# Reading a nanobody's interface with a bacterial acyl-CoA thioesterase

The starting design is a 118-residue nanobody modelled against a mostly helical patch of a bacterial acyl-CoA thioesterase.

Target sequence: MQMEPLRVRVRYAETDQMGVAHHAAYLVWFEAARTEYLRFLGFSYRHLEESGLFLPVVESLCRYRDPVTYDDVLKITARLQELRRVRITLAYRACKEDDSLSAEGYTVHALLNREGKPVSFPADLRAALAAALGSTK

Starting nanobody: QVQLVESGGGLVQAGGSLRLSCAASGSVSSIKMLGWYRQAPGKERELVAAIFSISGLIYYADSVKGRFTISRDNAKNTVYLQMNSLKPEDTAVYYCAATLLGSFPEYWGQGTQVTVSS

Predicted complex (target, then binder):
Amino acid sequence: MQMEPLRVRVRYAETDQMGVAHHAAYLVWFEAARTEYLRFLGFSYRHLEESGLFLPVVESLCRYRDPVTYDDVLKITARLQELRRVRITLAYRACKEDDSLSAEGYTVHALLNREGKPVSFPADLRAALAAALGSTK
Amino acid sequence: QVQLVESGGGLVQAGGSLRLSCAASGSVSSIKMLGWYRQAPGKERELVAAIFSISGLIYYADSVKGRFTISRDNAKNTVYLQMNSLKPEDTAVYYCAATLLGSFPEYWGQGTQVTVSS
């Protein structure tokens, strides 16, 4: 039932001059986990977009708890936190291999059509999201 | 191509039970969602229950939670809807539906009538 965490090895290019992962790298890792989470629910950004539906980020937040450095491994999880008529909120955790928290955060997404107008989630997608929200209890 | 065949509908008294079956054939390994919709006279077709293949998650509409149970027999490529404590409001044509690529079902069964008398 639960999706396995996305495993990410911190690359040298993702670190800054202080030798720790750049703060923006976490947002890229969250996006990767989100993409795999949607695939786990049976949906992909590409297929949604081909059908004229777009799911852009309208808000993001990351709280940094403990830095990581080159060659560290992080376990990234995404889960649905909230489902509204035209919006969803996903929550993320980035944990080290010992399960200590490196960072956490969320993104809020709106479902838009090709004209950029908010639209309701299609029935199958909404059902998958509703089922996922119920199972996190 | 996927073909869906429903069975098990009929007339039942309020409080009774029915079990619907939907046998899937063809390209069944590609199915992302397999489930049941219903359409009452004068109403929009609504999703009642579904099984999502990759996650194993199960969805129920609020109106049927606790009364209906969806299950799947992978060996027979068959999904079942056990309907208990039936109410007159459950009267509808029930359709098996499958989604392969999109966010909407691409394949539908012919429908089976369920009538719940008071």

Residues are numbered sequentially along each chain, not by an antibody scheme. All structures and binding effects here are computed rather than measured, so they may be mistaken.

The nanobody's CDR2 lies across the target's Phe40 and an alanine-rich helix face running from Ala127 to Ala132. CDR1 reaches the loop at target Gly42. CDR3 sits by target Pro122 and Asp124, and the nanobody's framework Tyr37 also hydrogen-bonds to that aspartate. Each step makes substitutions in the current lead, initially this design, and is judged against it.

## 1. Positions 32, 56 and 99

The nanobody's substitutions are Lys32 to Pro, Gly56 to Asp and Thr99 to Tyr. Lys32 hydrogen-bonds to the backbone of target Gly42, Thr99 bonds to target Asp124, and Gly56 has no steady partner.

The variant is predicted to bind much more weakly, with no reliable placement on the target. Proline cannot donate a hydrogen bond and tyrosine is far bulkier than threonine, but any of the three could be responsible.

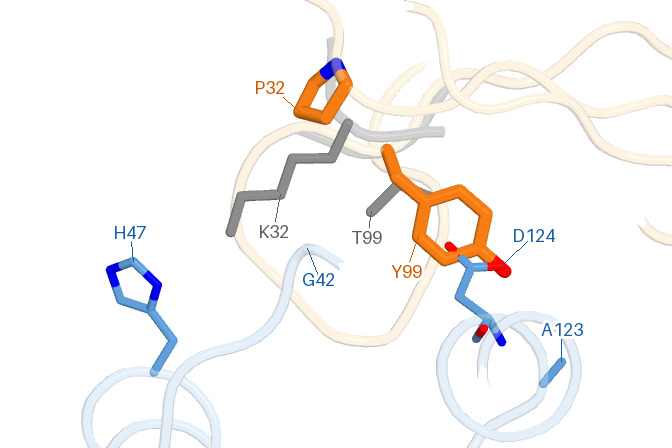
Lys32 to Pro and Thr99 to Tyr, overlaid on the earlier pose near Gly42 and Asp124, with old side chains gray, new ones orange and target residues blue. The close-ups each come from a single predicted structure, whose polar contacts are dashed; only those that persist from model to model count as bonds in the text.

## 2. Position 59

Here the substitution is Tyr59 to Asn, at a ring resting against target Ala127 and Ala130.

The modelled interaction gets much weaker, and the nanobody no longer docks convincingly. Alanines offer a shallow, nonpolar surface, which a broad ring probably covers better than a short amide.

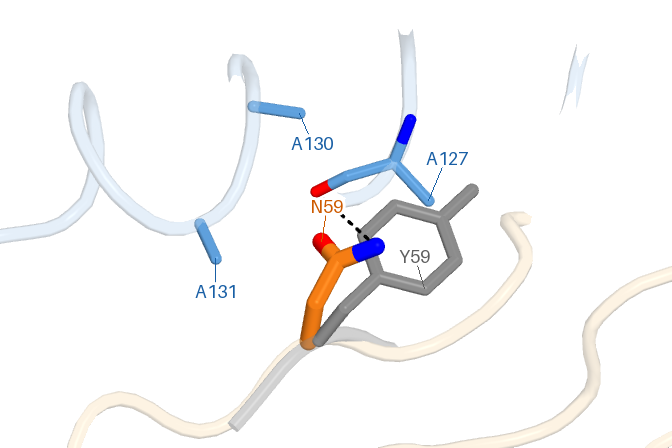
Tyr59 to Asn beside target Ala127, Ala130 and Ala131.

## 3. Positions 52 and 101

This step combines Phe52 to Tyr with Leu101 to Ala. Phe52 lies on target Ala127 and Ala128, while Leu101 only grazes target His47.

The pair is strongly disfavored by the calculation, and its orientation is uncertain. A hydroxyl may be unwelcome against the alanines, though shortening Leu101 could also matter.

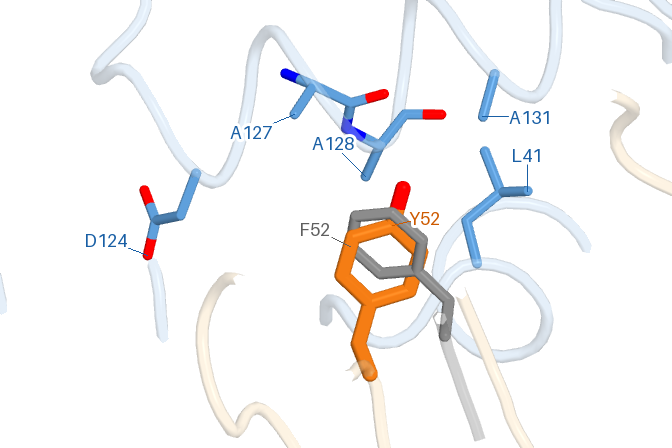
Phe52 to Tyr among target Leu41, Asp124, Ala127 and Ala128.

## 4. Positions 59, 103 and 104

Next come Tyr59 to Arg, Ser103 to Asp and Phe104 to Trp. Tyr59 covers target Ala127 and Ala130. The other two touch target Pro122, and Ser103 shares a backbone hydrogen bond with target Asp124.

Predicted binding is far weaker, without a settled pose. Plausible contributors include losing the tyrosine ring and bringing a second carboxylate near Asp124.

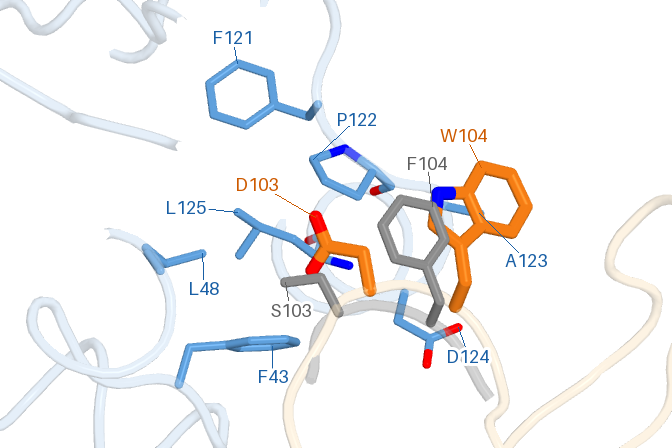
Ser103 to Asp and Phe104 to Trp, overlaid on the earlier pose near target Phe43, Pro122 and Asp124.

## 5. Position 55

The substitution Ser55 to Tyr enlarges a CDR2 residue that sits against target Phe40.

The calculation heavily disfavors it and finds no dependable arrangement. Pairing two aromatic rings can be attractive, but this turn may only have room for a small side chain.

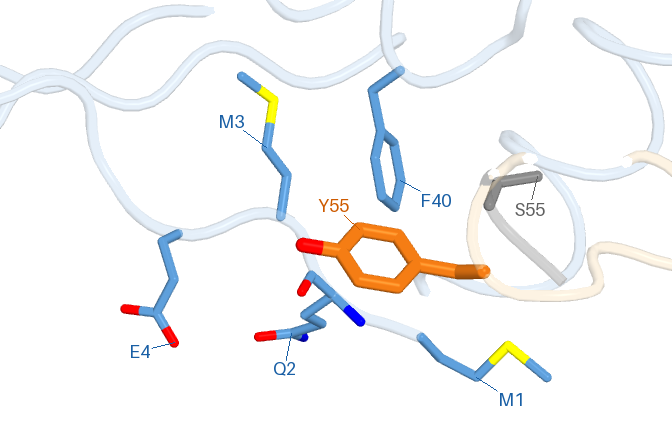
Ser55 to Tyr, overlaid on the earlier pose near target Phe40 and residues Met1 to Glu4.

## 6. Positions 32 and 33

CDR1 receives Lys32 to Thr and Met33 to His. Lys32 touches and hydrogen-bonds to target Gly42, while Met33 just brushes target Asp124.

This variant is predicted to bind more tightly and becomes the current lead. Thr32 still touches Gly42, without the hydrogen bond. His33 bonds to Asp124 and leans on target Phe43. The nanobody's Phe52 also reaches Phe43, Leu101 meets target His47, and Phe104 meets target Ser51, while Tyr59 leaves Ala130.

Histidine's polar ring seems well suited to a spot between a carboxylate and an aromatic, although its effect is not separated from the threonine's.

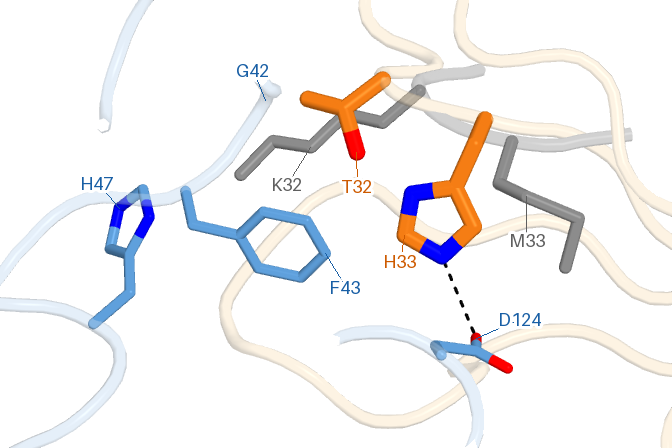
Met33 to His and Lys32 to Thr beside target Gly42, Phe43 and Asp124.

## 7. Positions 33, 52 and 102

The substitutions are His33 to Trp, Phe52 to Val and Gly102 to Leu. His33 bridges target Phe43 and Asp124, Phe52 spans target Phe43, Ala127 and Ala128, and Gly102 skims target Gly42, Phe43 and His47.

The modelled interaction weakens sharply, leaving no trustworthy pose. Tryptophan and leucine may crowd the site, while valine probably covers less of it than phenylalanine.

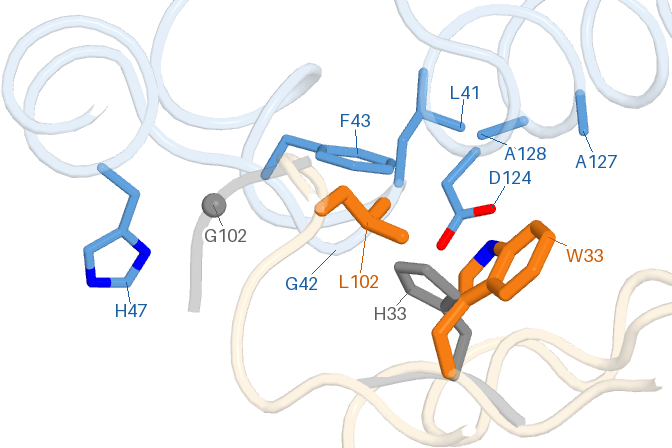
Gly102 to Leu and His33 to Trp, overlaid on the earlier pose near target Phe43, His47 and Asp124.

## 8. Positions 32 and 103

Thr32 to Leu accompanies Ser103 to Tyr. The threonine touches target Gly42, and the serine now lies against target Phe43 and Pro122.

Much weaker binding is predicted, and the complex is poorly defined. Both substitutions add bulk at existing contacts, so crowding is a reasonable guess.

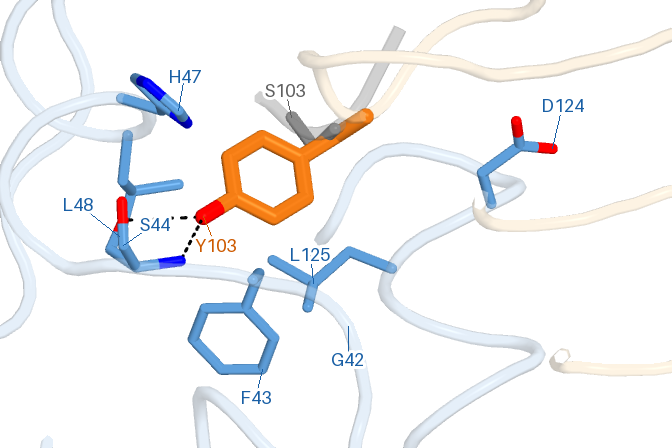
Ser103 to Tyr near target Phe43, His47, Leu48 and Asp124.

## 9. Positions 59 and 104

Tyr59 to Arg is now paired with Phe104 to Leu. Tyr59 rests on target Ala127, and Phe104 on target Ser51, Leu53 and Pro122.

The calculation strongly disfavors the variant and cannot place it reliably. Two aromatic contacts go at once, and the alanine face offers arginine no charged partner, which may add to the cost.

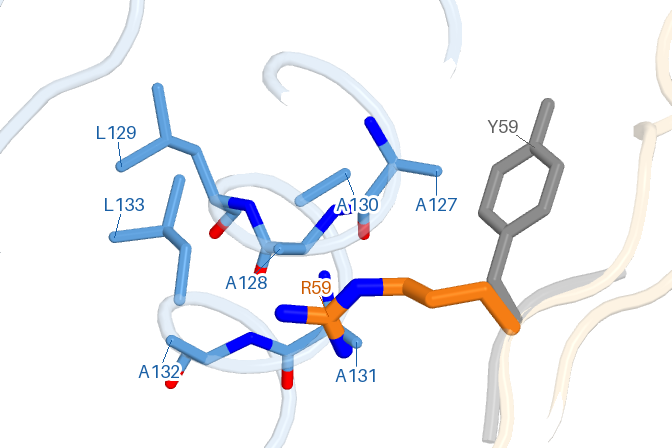
Tyr59 to Arg, overlaid on the earlier pose along target Ala127 to Leu133.

## 10. Positions 34 and 99

This step makes Leu34 to Met and Thr99 to Ser. Leu34 has no steady target contact, whereas Thr99 hydrogen-bonds to target Asp124.

Predicted binding is essentially unchanged, and the current lead stays. Neither new residue holds a steady contact, though Tyr59 regains target Ala130. The Thr99 bond appears dispensable, perhaps because His33 also engages the aspartate.

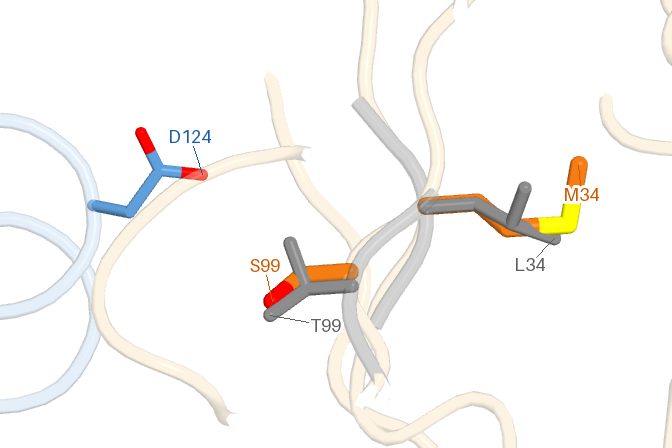
Thr99 to Ser and Leu34 to Met, shown with target Asp124.

## 11. Positions 52 and 104

Phe52 to Leu and Phe104 to Met replace two rings. The first covers target Phe43, Ala127 and Ala128, and the second target Ser51, Leu53 and Pro122.

The modelled interaction becomes far weaker, with no clear docking position. Both replacements are hydrophobic, which suggests that shape matters at one or both sites.

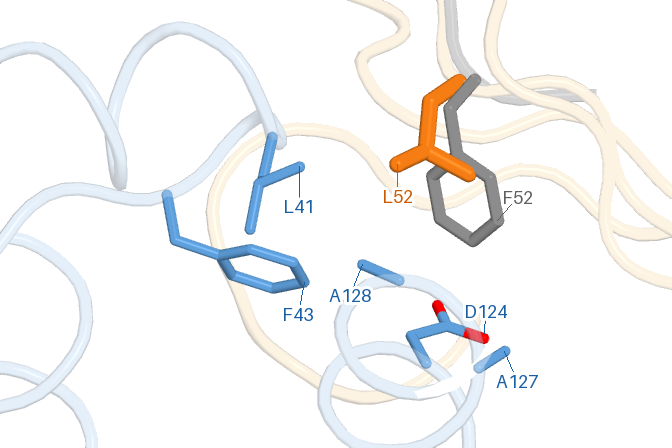
Phe52 to Leu near target Phe43, Ala127 and Ala128.

## 12. Positions 32, 52 and 105

Here we have Thr32 to Val, Phe52 to Tyr and Pro105 to Ser. Thr32 touches target Gly42, Phe52 sits between target Phe43 and the alanines, and Pro105 contacts target Asp124.

The variant is predicted to bind far more weakly and has no well-supported pose. Tyr52 is a suspect, as in step 3, but again it does not arrive alone.

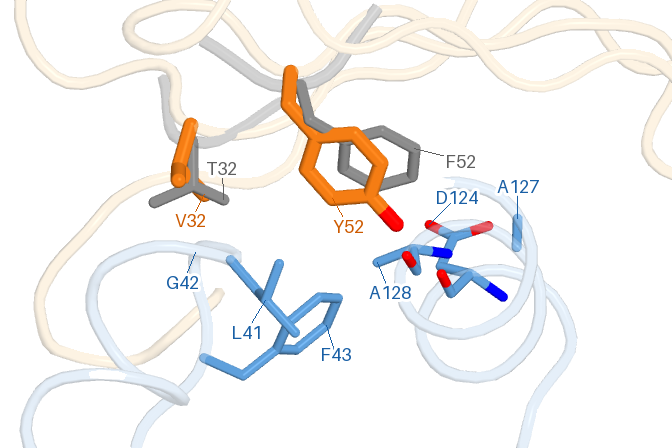
Phe52 to Tyr and Thr32 to Val, overlaid on the earlier pose near target Gly42, Phe43 and Ala128.

## 13. Position 53

The nanobody's Ser53 to Leu alters a CDR2 residue with no steady target contact.

It is favored by the calculation and joins the current lead. The leucine makes no steady contact either, so the contacts do not explain the gain. An effect on loop shape is possible.

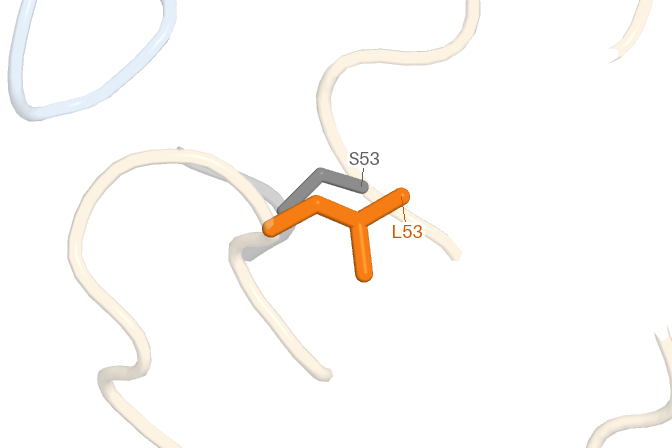
Ser53 to Leu, with no target residue close enough to be drawn.

## 14. Positions 32, 33 and 99

Thr32 to Ile, His33 to Tyr and Thr99 to Ile come together. Thr32 touches target Gly42, His33 contacts target Phe43 and bonds to target Asp124, and Thr99 now only grazes that aspartate.

Predicted binding drops steeply, and the placement becomes unreliable. Tyrosine probably cannot reproduce histidine's bonding geometry, and the isoleucines remove hydroxyls near polar target groups.

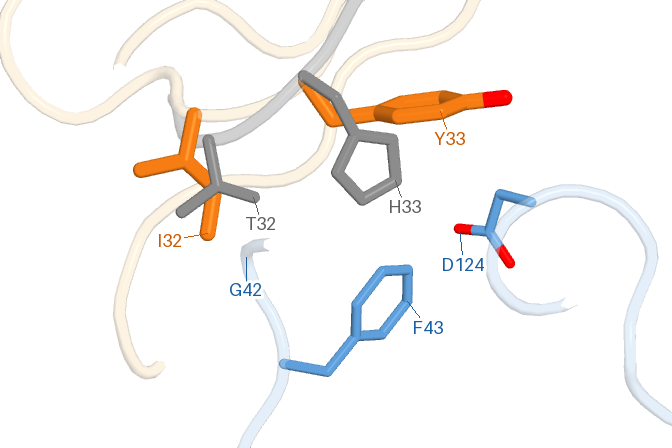
His33 to Tyr and Thr32 to Ile, overlaid on the earlier pose near target Gly42, Phe43 and Asp124.

## 15. Position 57

Leu57 to Ile moves the branch point of a side chain lying on target Ala131 and Ala132.

The modelled interaction gets much weaker. Ile57 keeps Ala131 but loses Ala132. Elsewhere, Thr32 gains a hydrogen bond to the target's Gly42 backbone, Phe52 touches target Asp124, and Ser103 touches target Leu48, yet these do not compensate. Leucine's more distant branch probably fits this helix better.

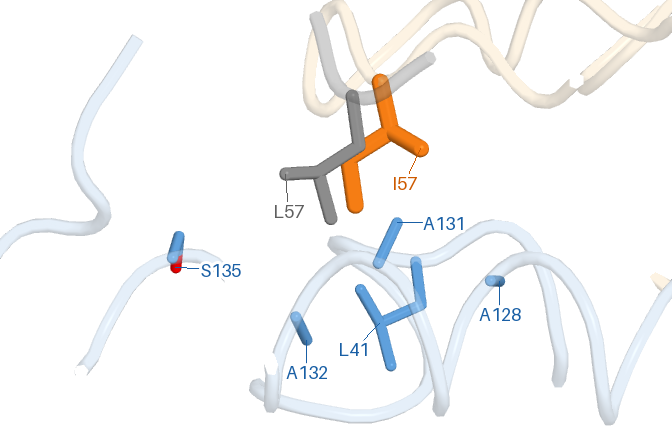
Leu57 to Ile beside target Ala128, Ala131, Ala132 and Ser135.

## 16. Positions 99, 102 and 105

CDR3 takes Thr99 to Ser, Gly102 to Asn and Pro105 to Lys. Thr99 and Pro105 only brush target Asp124, and Gly102 skims target Phe43 and His47.

The variant is predicted to bind more tightly and takes over as the current lead. Ser99 still grazes Asp124, while Asn102 and Lys105 have no steady partners. The new contacts lie elsewhere: Thr32 bonds to the target's Gly42 backbone, and Leu57 reaches target Met1. The nanobody may sit slightly differently, but no single substitution can be credited.

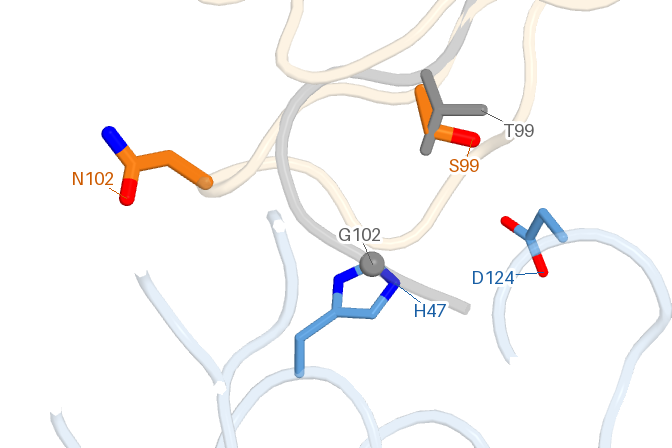
Thr99 to Ser and Gly102 to Asn near target His47 and Asp124.

## 17. Positions 32, 33 and 99

The substitutions are Thr32 to Lys, His33 to Phe and Ser99 to Thr. Thr32 bonds to target Gly42, His33 bridges target Phe43 and Asp124, and Ser99 lies at the edge of Asp124.

The combination is strongly disfavored by the calculation. Lys32 trades Gly42 for Phe43, and Phe33 touches Asp124 without bonding to it. Thr99 regains that hydrogen bond, and Phe52, Tyr59 and Asn102 pick up contacts. However, Phe52 leaves Phe43, the nanobody's Leu47 leaves target Ala123, and Ser55 loses a backbone bond with target Phe40. Losing the CDR1 hydrogen bonds may shift the whole interface.

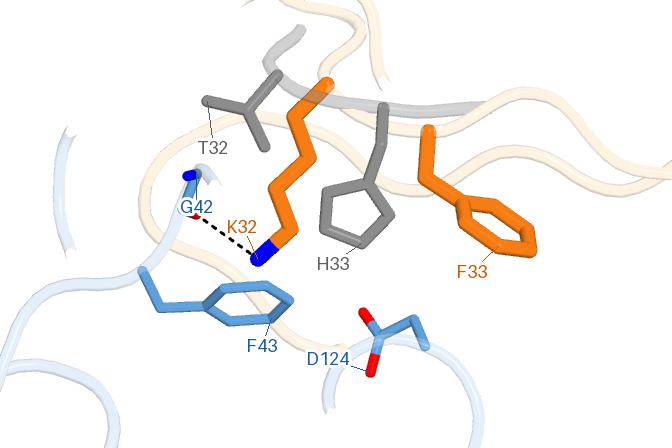
Thr32 to Lys and His33 to Phe beside target Gly42, Phe43 and Asp124.

## The resulting design

The best design is the lead from step 16, carrying Lys32 to Thr, Met33 to His, Ser53 to Leu, Thr99 to Ser, Gly102 to Asn and Pro105 to Lys. It is predicted to bind much more tightly than the start, with a confidently modelled interface.

Its sequence is: QVQLVESGGGLVQAGGSLRLSCAASGSVSSITHLGWYRQAPGKERELVAAIFLISGLIYYADSVKGRFTISRDNAKNTVYLQMNSLKPEDTAVYYCAASLLNSFKEYWGQGTQVTVSS

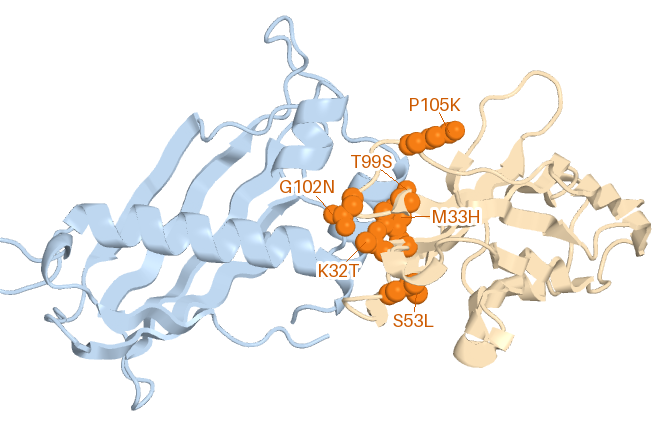
The final complex, with the target pale blue, the nanobody pale orange and side chains that differ from the start as orange spheres.

## What this target wants

The predictions favor precisely shaped, largely nonpolar side chains over the target's alanine face: Phe52 on Ala127, Ala128 and nearby Phe43, Leu57 on Ala131 and Ala132, and Tyr59 on Ala127. Beside target Phe40, they favor small Ser55, flanked by Ile54. Single substitutions support the choices at 55, 57 and 59, while the evidence for Phe52 comes from combinations.

For the polar contacts, the calculation favors Thr32 at the target's Gly42 backbone and His33 between target Phe43 and Asp124. In CDR3, Leu101 meets target Phe43, Ser103 bonds through its backbone to target His47, and Phe104 lies against target His47 and Glu50. Leu53 is favored without a steady contact.

The predictions argue against bulk at 55, isoleucine at 57 and losing the ring at 59. More tentatively, they discourage larger aromatics at 33 and replacing Phe52 or Phe104. Extra negative charge near target Asp124 also looks unpromising, since the nanobody's Glu106 already sits close to it.